The starting design is a nanobody that meets its target mainly through CDR3, with support from CDR1. The target is a LIM zinc-binding domain-containing protein from Tylenchina, possibly just one domain of it.

Target: MNFSSGPRRKICYLCKQPIDVMAPKVEIQRQTVHKECFRCCICDEHLLPGYCAMDDGLCQIDFLFNHFGPLWFCHKHMMLGSGEKLEMLKQKMRNAGVNIA

Starting design: QVQLVESGGGLVQAGGSLRLSCAASGRISSFSTVGWFRQAQGKEREFVATIYSPGGRTYYTNSVKGRFTISRDDATNTVYLQMNSLKPEDTAIYYCAAALRFPASEEYFKSNYNYWGQGTQVTVSS

Predicted complex (target, then binder):
């Protein structure tokens, strides 16, 4: 049975799911995300606005984007070159048993 | 390929207990999250419980809080769902799922999990 939608909720840019009105949220680059979703893709550490960065070049790599979503990095990992970040993400995938080319 | 294999399902009387296991072909601790979902006949798949890396924090859907416990044993590379005080409404196919990202909310987030098991049937009789 389908119901009509209730009040509109913002959509989390990272997980693509509605954000409950009462849920903690963060605004970053004009996007809204769950506070809990806002984590470094390498180490899973919570991100702080102003102390994190996205890697636009790596986000263009479809298999990374498909498995990790938008690629945000904490203050420690954001300073790495894109090649180093890529290898760390590939290693995380390999440790989980994901085949990669 | 990542393989997730559930076991421990079966038929149990209401009030009984079952423990589900999810074994992985890769290191279970390398996923950012591992969780359990369930799908009753004619219903959409719904979130049950998740356990996060690092720190091992857990989250549960409201209908199972206090009855179900998710845990992870890195030495055996297995995630468990201990199900106590089972009710007929818990009858469903239970799926193990894993992700390399961190779903945040108690709401249903199947689209955030990239790796899924085949499911194990749990049937709770009256």
């Amino acid at each position: 049975m389908n119901f009509s939608s209730g009040p509109r909720r913002k959509i989390c840019y990272l997980c693509k799911q509605p954000i409950d009105v009462m849920a903690p949220k963060v605004e970053i680059q004009r996007q809204t995300v769950h506070k809990e979703c806002f984590r470094c893709c390498i180490c899973d550490e919570h991100l702080l606005p102003g102390y994190c960065a996205m890697d636009d070049g790596l986000c263009q790599i479809d298999f990374l984007f498909n498995h990790f979503g938008p690629l945000w990095f904490c203050h420690k990992h954001m300073m790495l070159g894109s090649g180093e970040k890529l290898e760390m993400l590939k290693q995380k995938m390999r440790n989980a048993g994901v085949n990669i080319a | 390929q990542v393989q997730l294999v559930e076991s421990g399902g079966g038929l149990v009387q209401a009030g009984g207990s079952l423990r589900l296991s999810c074994a992985a072909s890769g290191r279970i601790s390398s996923f950012s999250t591992v969780g359990w979902f369930r799908q009753a006949q004619g219903k959409e798949r719904e979130f049950v419980a998740t356990i996060y890396s690092p720190g091992g924090r857990t989250y549960y859907t409201n209908s199972v809080k206090g009855r179900f416990t998710i845990s992870r044993d890195d030495a055996t590379n297995t995630v468990y769902l201990q199900m106590n005080s089972l009710k007929p409404e818990d009858t469903a196919i239970y799926y193990c799922a894993a992700a390399l990202r961190f779903p945040a909310s108690e709401e249903y987030f199947k689209s955030n999990y990239n790796y899924w098991g085949q499911g194990t049937q749990v049937t709770v009789s009256s």

Residues are numbered sequentially along each chain. The binder's CDR1 rests against the target helix bearing Lys92, Asn95 and Ala96, while its CDR3 stretches from target Met93, Phe68 and His67 across to Arg39, His34 and Gln17. All structures and binding effects here are model predictions, not experimental findings.

Each variant carries mutations in the binder and is compared with the parent, the best design up to that point.

## Variant 1

With p.Ser30Asp, p.Arg57Thr and p.Phe102Trp, how would the binder fare against its parent?

Result: Likely far worse. In the parent, Ser30 lies against target Asn95 and Ala96, Arg57 grazes target Glu36, and Phe102 rests on target Arg39. The variant cannot be placed reliably, so the added charge, lost charge and larger ring all remain suspects.

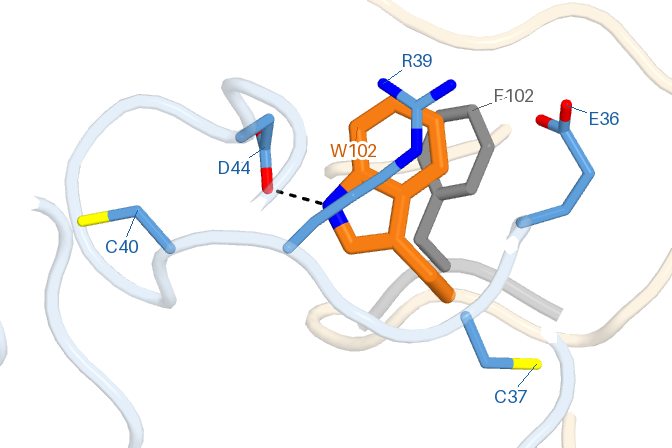
p.Phe102Trp near target Glu36, Arg39 and Asp44, with the old side chain gray, the new one orange and target residues blue. Throughout, dashed lines are the polar contacts of just the one model drawn; the description keeps to bonds found in a majority of the models.

## Variant 2

Is p.Glu107Ser a gain, a loss or a wash?

Result: A predicted gain. The glutamate has no lasting contact, whereas serine settles against target Gln17. A small, neutral side chain may fit this loop better, particularly with acidic target Asp20 nearby. This becomes the parent.

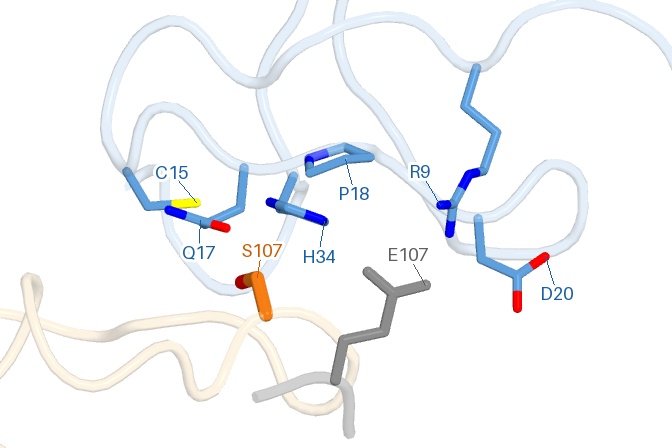
p.Glu107Ser with target Gln17, Pro18 and Asp20.

## Variant 3

Do p.Leu100Phe, p.Phe102Tyr and p.Tyr115Arg sacrifice binding strength?

Result: Yes, predicted strength falls sharply. The parent's Leu100 touches target Phe68, its Phe102 lies on target Arg39 and Asp44, and its Tyr115 hydrogen-bonds to target His67 while touching Val98. No dependable pose emerges to separate the three effects.

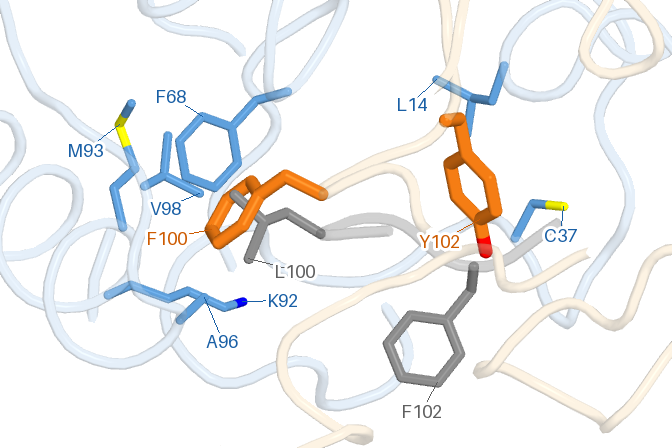
p.Leu100Phe and p.Phe102Tyr with target Cys37, Phe68 and Met93.

## Variant 4

Would p.Ser32Arg, p.Arg101Ser and p.Ser105Ile hurt the binder's grip?

Result: Yes, binding is expected to weaken. Arg32 replaces a hydrogen bond to target Asp44 with a salt bridge, but approaches the like charge of target Lys92. Ser101 gains a backbone bond to target His67, and Ile105 only brushes target Lys16. The binder shifts, pulling Phe102 off target Arg39 and Asp44, which may outweigh the new bonds.

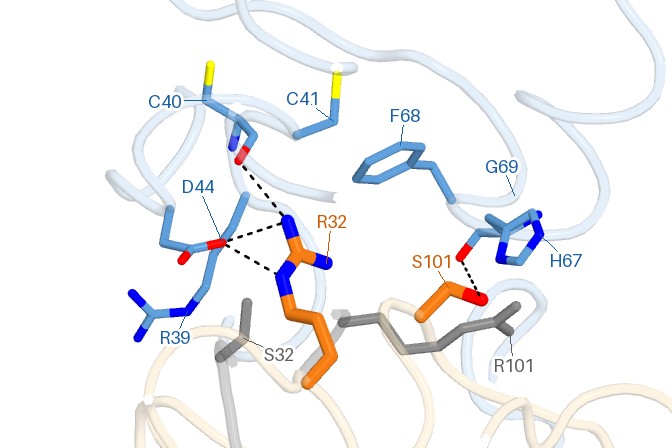
p.Ser32Arg and p.Arg101Ser with target Cys40, Asp44, His67 and Phe68.

## Variant 5

True or false: p.Gly26Gln, p.Arg57His and p.Ser107Leu together favor binding.

Result: False; the prediction is much worse. The parent's Gly26 skims target Asn95 to Gly97, its Arg57 forms a salt bridge with target Glu36, and its Ser107 touches target Gln17. Crowding or loss of the salt bridge could be responsible, but the variant's placement is too uncertain to say.

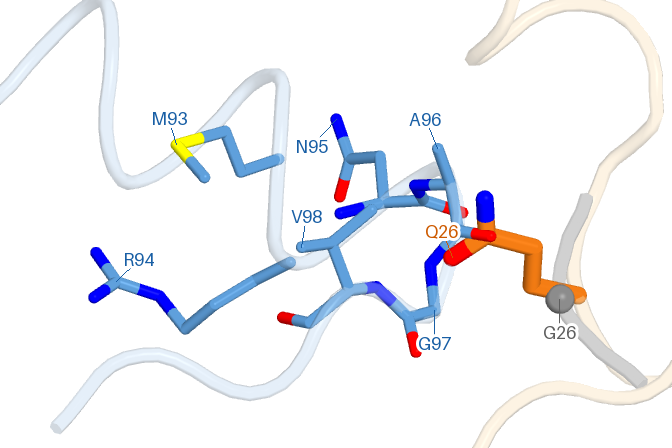
p.Gly26Gln near target Asn95, Ala96 and Gly97, with the variant overlaid on the parent's pose.

## Variant 6

How would a binder carrying p.Glu106Ile and p.Asn112Ile compare with the parent?

Result: Likely worse. Ile112 sits more firmly on target Cys15 than asparagine does, but Ile106 loses the glutamate's light contacts with target Pro18, Ala23 and His34. These small changes do not clearly explain the decline.

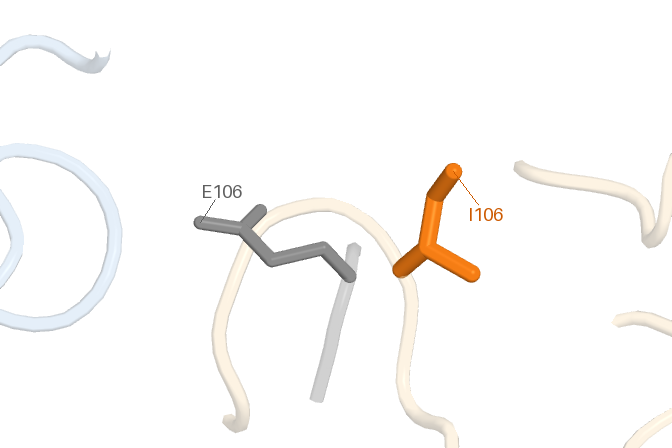
p.Glu106Ile, with the parent overlaid on the new pose and no target residue close enough to draw.

## Variant 7

Gain, loss or wash for p.Arg101Tyr, p.Pro103Ser and p.Glu106Asp?

Result: A large predicted loss. The original residues touch lightly: Arg101 around target Phe68, Pro103 at target Cys37, and Glu106 around target His34. The variant has no convincing pose. Removing proline might loosen CDR3, though that mutation is not tested alone.

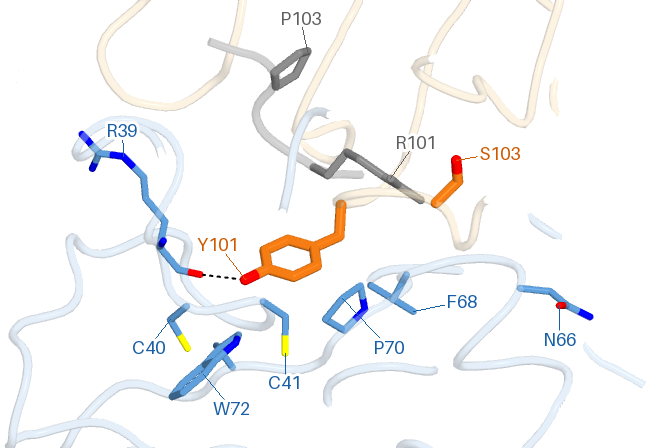
p.Arg101Tyr and p.Pro103Ser with target Arg39, Asn66 and Phe68.

## Variant 8

Is binding strength given up with p.Ala104His, p.Phe109Ala and p.Tyr115Thr?

Result: Yes, a great deal in the prediction. The parent's Ala104 meets target His34, its Phe109 meets target Gln17, and its Tyr115 meets target His67 and Val98. Two aromatic rings disappear and a small side chain grows, leaving no reliable pose and no single culprit.

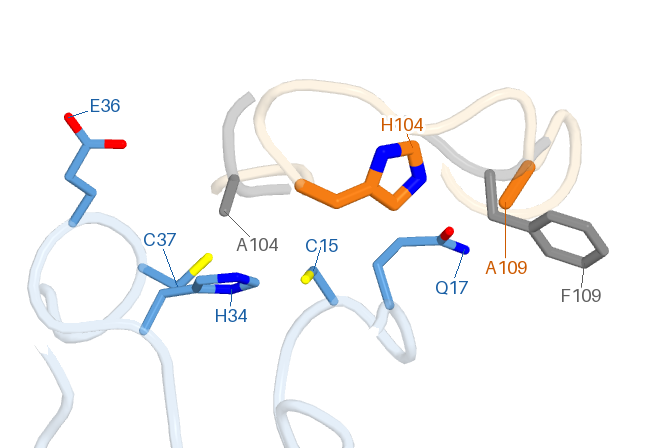
p.Ala104His and p.Phe109Ala with target Gln17, His34 and Glu36.

## Variant 9

Would p.Arg101Tyr, p.Pro103Gly and p.Asn114Asp loosen the binder's hold?

Result: Yes, the modelled hold is far weaker, with no trustworthy placement. Like variant 7, this introduces Tyr101 and removes Pro103. It also alters the binder's Asn114, which hydrogen-bonds to the backbone of target Asn66; aspartate lacks the amide that can donate such a bond.

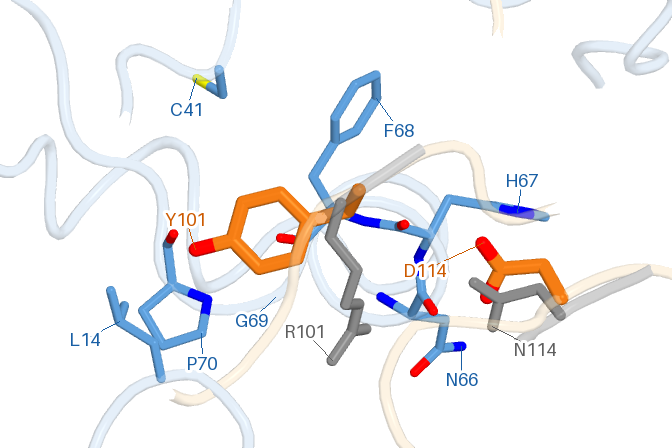
p.Arg101Tyr and p.Asn114Asp near target Asn66, His67 and Phe68, with the variant overlaid on the parent's pose.

## Variant 10

True or false: p.Ser30Arg with p.Phe109Trp favors binding.

Result: False; binding is predicted to be strongly disfavored. Both mutations enlarge residues already in contact, Ser30 with target Asn95 and Ala96, and Phe109 with target Gln17. Crowding is plausible, as is repulsion from target Lys92, but the pose is too uncertain to show either.

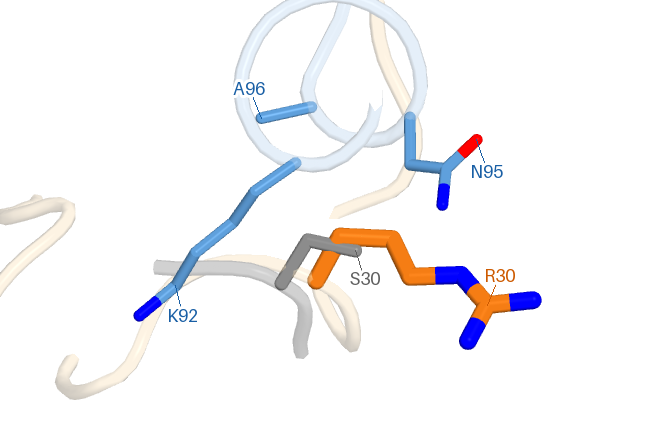
p.Ser30Arg with target Lys92, Asn95 and Ala96.

## Variant 11

Were the binder to carry p.Tyr115Asn, how would it fare?

Result: Likely far worse than the parent. This mutation alone is enough to leave the pose unresolved. Tyrosine both hydrogen-bonds to target His67 and lies against His67 and Val98. Asparagine can form hydrogen bonds too, but probably lacks the necessary reach and flat surface.

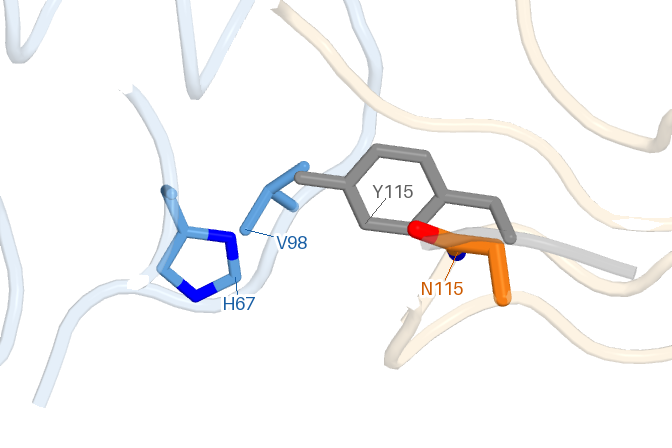
p.Tyr115Asn with target His67 and Val98.

## Variant 12

Is p.Leu100Phe with p.Phe102Tyr a gain, a loss or a wash?

Result: A predicted gain. Leu100 reaches only target Phe68, while Phe100 also reaches Lys92, Met93, Ala96 and Val98, a largely nonpolar patch suited to a ring. Tyr102 keeps the contacts with target Arg39 and Asp44. The wider packing plausibly outweighs a lost backbone bond between binder Val2 and target Gly97, and the approach of binder Glu106 to acidic target Asp20.

Both mutations carry forward. Variant 3 differs only by p.Tyr115Arg, which therefore accounts for its decline.

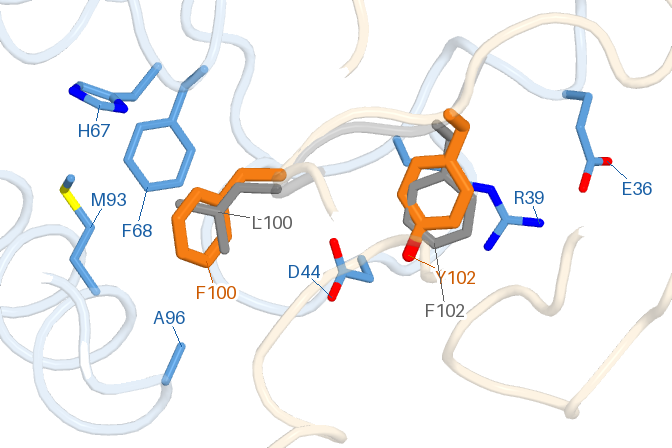
p.Leu100Phe and p.Phe102Tyr with target Arg39, Asp44, Phe68 and Met93.

## Variant 13

Do p.Phe31Thr and p.Asn114Ser cost binding strength?

Result: Yes, the predicted cost is large. The parent's Phe31 covers target Ala96, and its Asn114 bonds to the backbone of target Asn66. Both side chains shrink, and without a dependable pose this variant cannot show which matters.

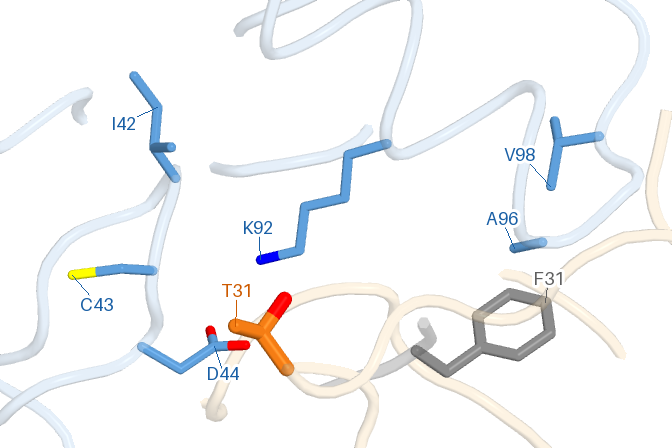
p.Phe31Thr near target Lys92, Ala96 and Val98, with the variant overlaid on the parent's pose.

## Variant 14

Would p.Ser32Tyr hurt the binder's grip?

Result: Yes, severely in the model. Serine hydrogen-bonds to target Asp44, whereas tyrosine merely grazes target Cys37. The binder moves, separating Tyr102 from target Arg39 and Ser107 from target Gln17. Since arginine here also accompanies a shift, the site probably has room only for a small residue.

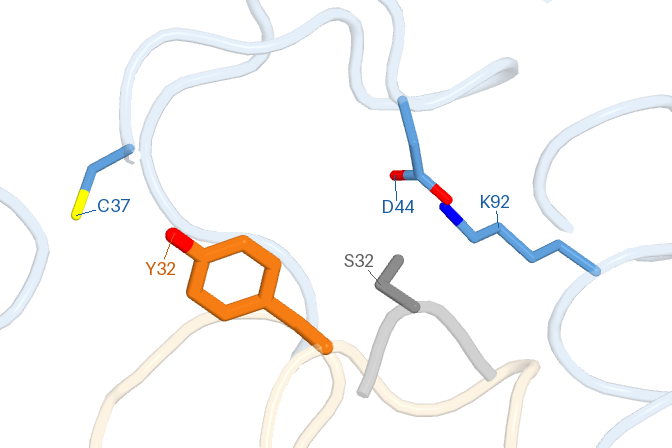
p.Ser32Tyr with target Cys37, Asp44 and Lys92.

## Variant 15

True or false: p.Tyr108Leu with p.Phe109Thr favors binding.

Result: True, as predicted. Neither residue at binder position 108 makes steady contact, and Thr109 touches target Gln17 more lightly than phenylalanine does. These contacts do not explain the gain; a change in how the loop settles might. Both mutations join the parent.

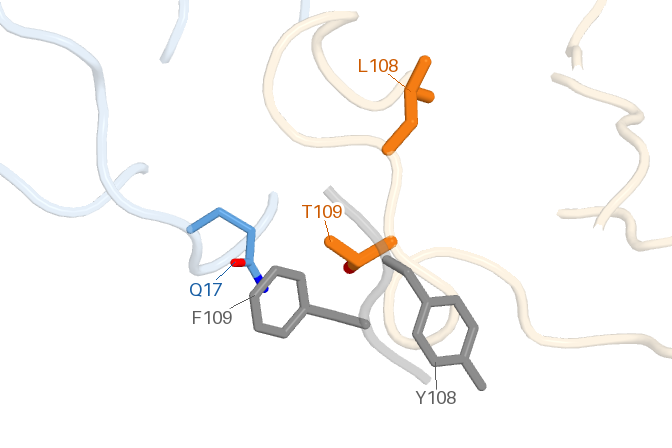
p.Tyr108Leu and p.Phe109Thr with target Gln17.

## Variant 16

How would p.Pro54Ile, p.Ser105His and p.Glu106Ala fare against the parent?

Result: Likely worse. Ile54 keeps proline's contact with target Asp44. His105 retains a backbone bond to target Glu36 but loses serine's side-chain bond. Ala106 gives up glutamate's hydrogen bonds to target His34 and the Asp20 backbone, and binder Tyr102 trades its bond to target Arg39 for one to Asp44. The lost polar contacts seem to matter more than relief of repulsion near target Asp20.

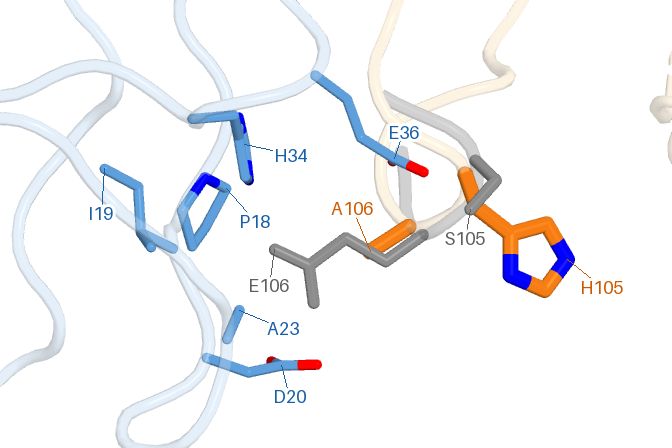
p.Ser105His and p.Glu106Ala with target Asp20, His34 and Glu36.

## Variant 17

Gain, loss or wash for p.Ser30Gly with p.Asn114Asp?

Result: A large predicted loss. Gly30 leaves target Asn95 and only brushes Ala96, while Asp114 loses the bond to target Asn66. The pose shifts, breaking the bond between binder Ser32 and target Asp44. A looser CDR1 or the new charge could be responsible.

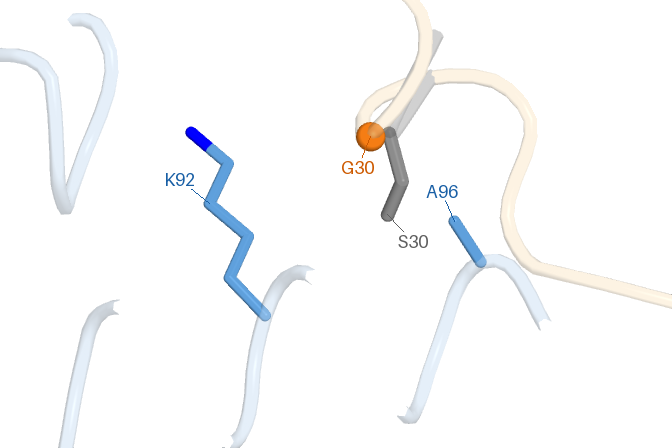
p.Ser30Gly near target Lys92 and Ala96, with the parent overlaid on the new pose.

## Variant 18

Do p.Ala99Thr, p.Ala104Pro and p.Asn114Ser sacrifice binding strength?

Result: No, predicted strength improves. Pro104 keeps alanine's contacts with target His34 and Glu36 and adds Cys15 and Cys37, perhaps also stiffening the loop. Binder position 99 still has no steady contact, and Ser114 gives up the bond to target Asn66, only grazing His67. Proline is the plausible but unproven source of the gain, and all three carry forward. Tolerance of Ser114 here casts suspicion on p.Phe31Thr in variant 13.

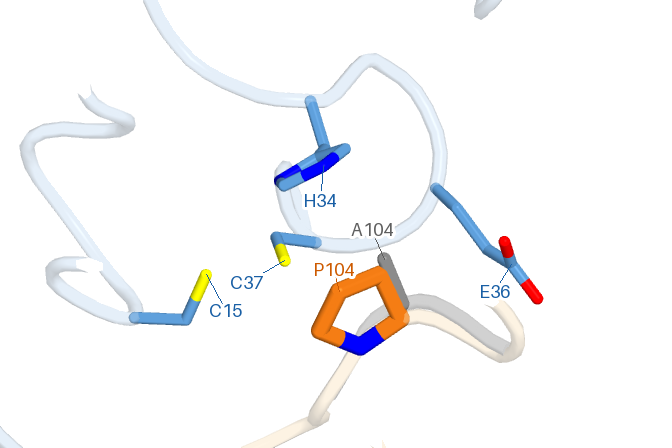
p.Ala104Pro with target Cys15, His34, Glu36 and Cys37.

## Variant 19

Would p.Phe31Tyr, p.Ser32Arg and p.Pro104Leu weaken the binder's hold?

Result: Yes, greatly in the prediction. Tyr31 adds a bond to the backbone of target Ala96. Arg32 again forms a salt bridge with target Asp44 while nearing Lys92. Leu104 leaves proline's site and merely brushes target Lys16. The binder shifts, taking Phe100 off target Lys92 and Tyr102 off target Arg39, so larger side chains may again be disrupting the fit.

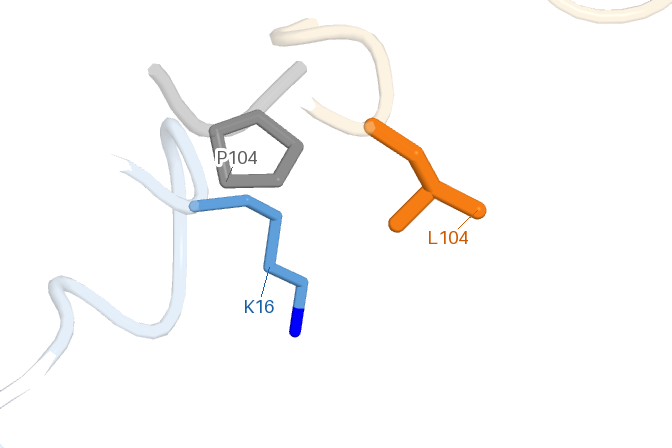
p.Pro104Leu near target Lys16, with the parent overlaid on the new pose.

## What the target wants

The best design is variant 18, predicted to bind far better than the start and with a confidently modelled interface. It carries p.Ala99Thr, p.Leu100Phe, p.Phe102Tyr, p.Ala104Pro, p.Glu107Ser, p.Tyr108Leu, p.Phe109Thr and p.Asn114Ser.

Final design: QVQLVESGGGLVQAGGSLRLSCAASGRISSFSTVGWFRQAQGKEREFVATIYSPGGRTYYTNSVKGRFTISRDDATNTVYLQMNSLKPEDTAIYYCAATFRYPPSESLTKSNYSYWGQGTQVTVSS

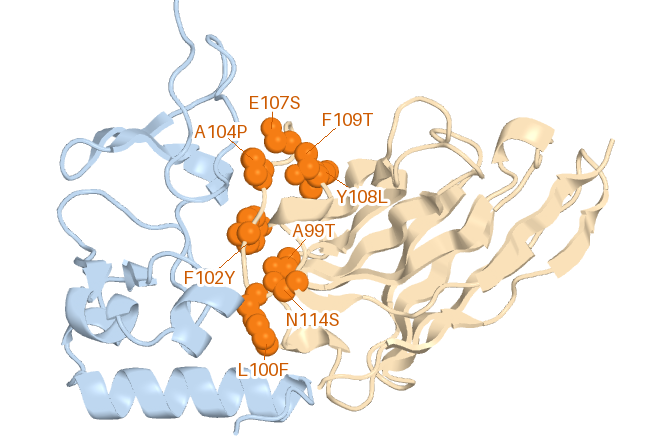
The final complex, with the target pale blue, the binder pale orange and side chains that differ from the start as orange spheres.

The predictions favor aromatic residues at three CDR3 positions: Phe100 on the target patch around Phe68, Met93 and Val98, Tyr102 against target Arg39 and Asp44, and Tyr115 against target His67 and Val98. A compact proline at binder position 104 suits the site between target Cys15, His34, Glu36 and Cys37.

Around these, they favor polar side chains that fit without displacing the binder: Ser32 at target Asp44, Arg57 and Ser105 at target Glu36, Glu106 at target His34, and Ser107 at target Gln17. In CDR1, Ser30 and Phe31 appear worth keeping against the target helix at Ala96.

The clearest things to avoid are bulk at binder position 32 and replacement of Tyr115. Larger residues at 104, aspartate at 114 and loss of Pro103 are also suspect, though each is tested only alongside other mutations. In these predictions, an extra salt bridge or hydrogen bond does not compensate for moving the binder off its existing contacts.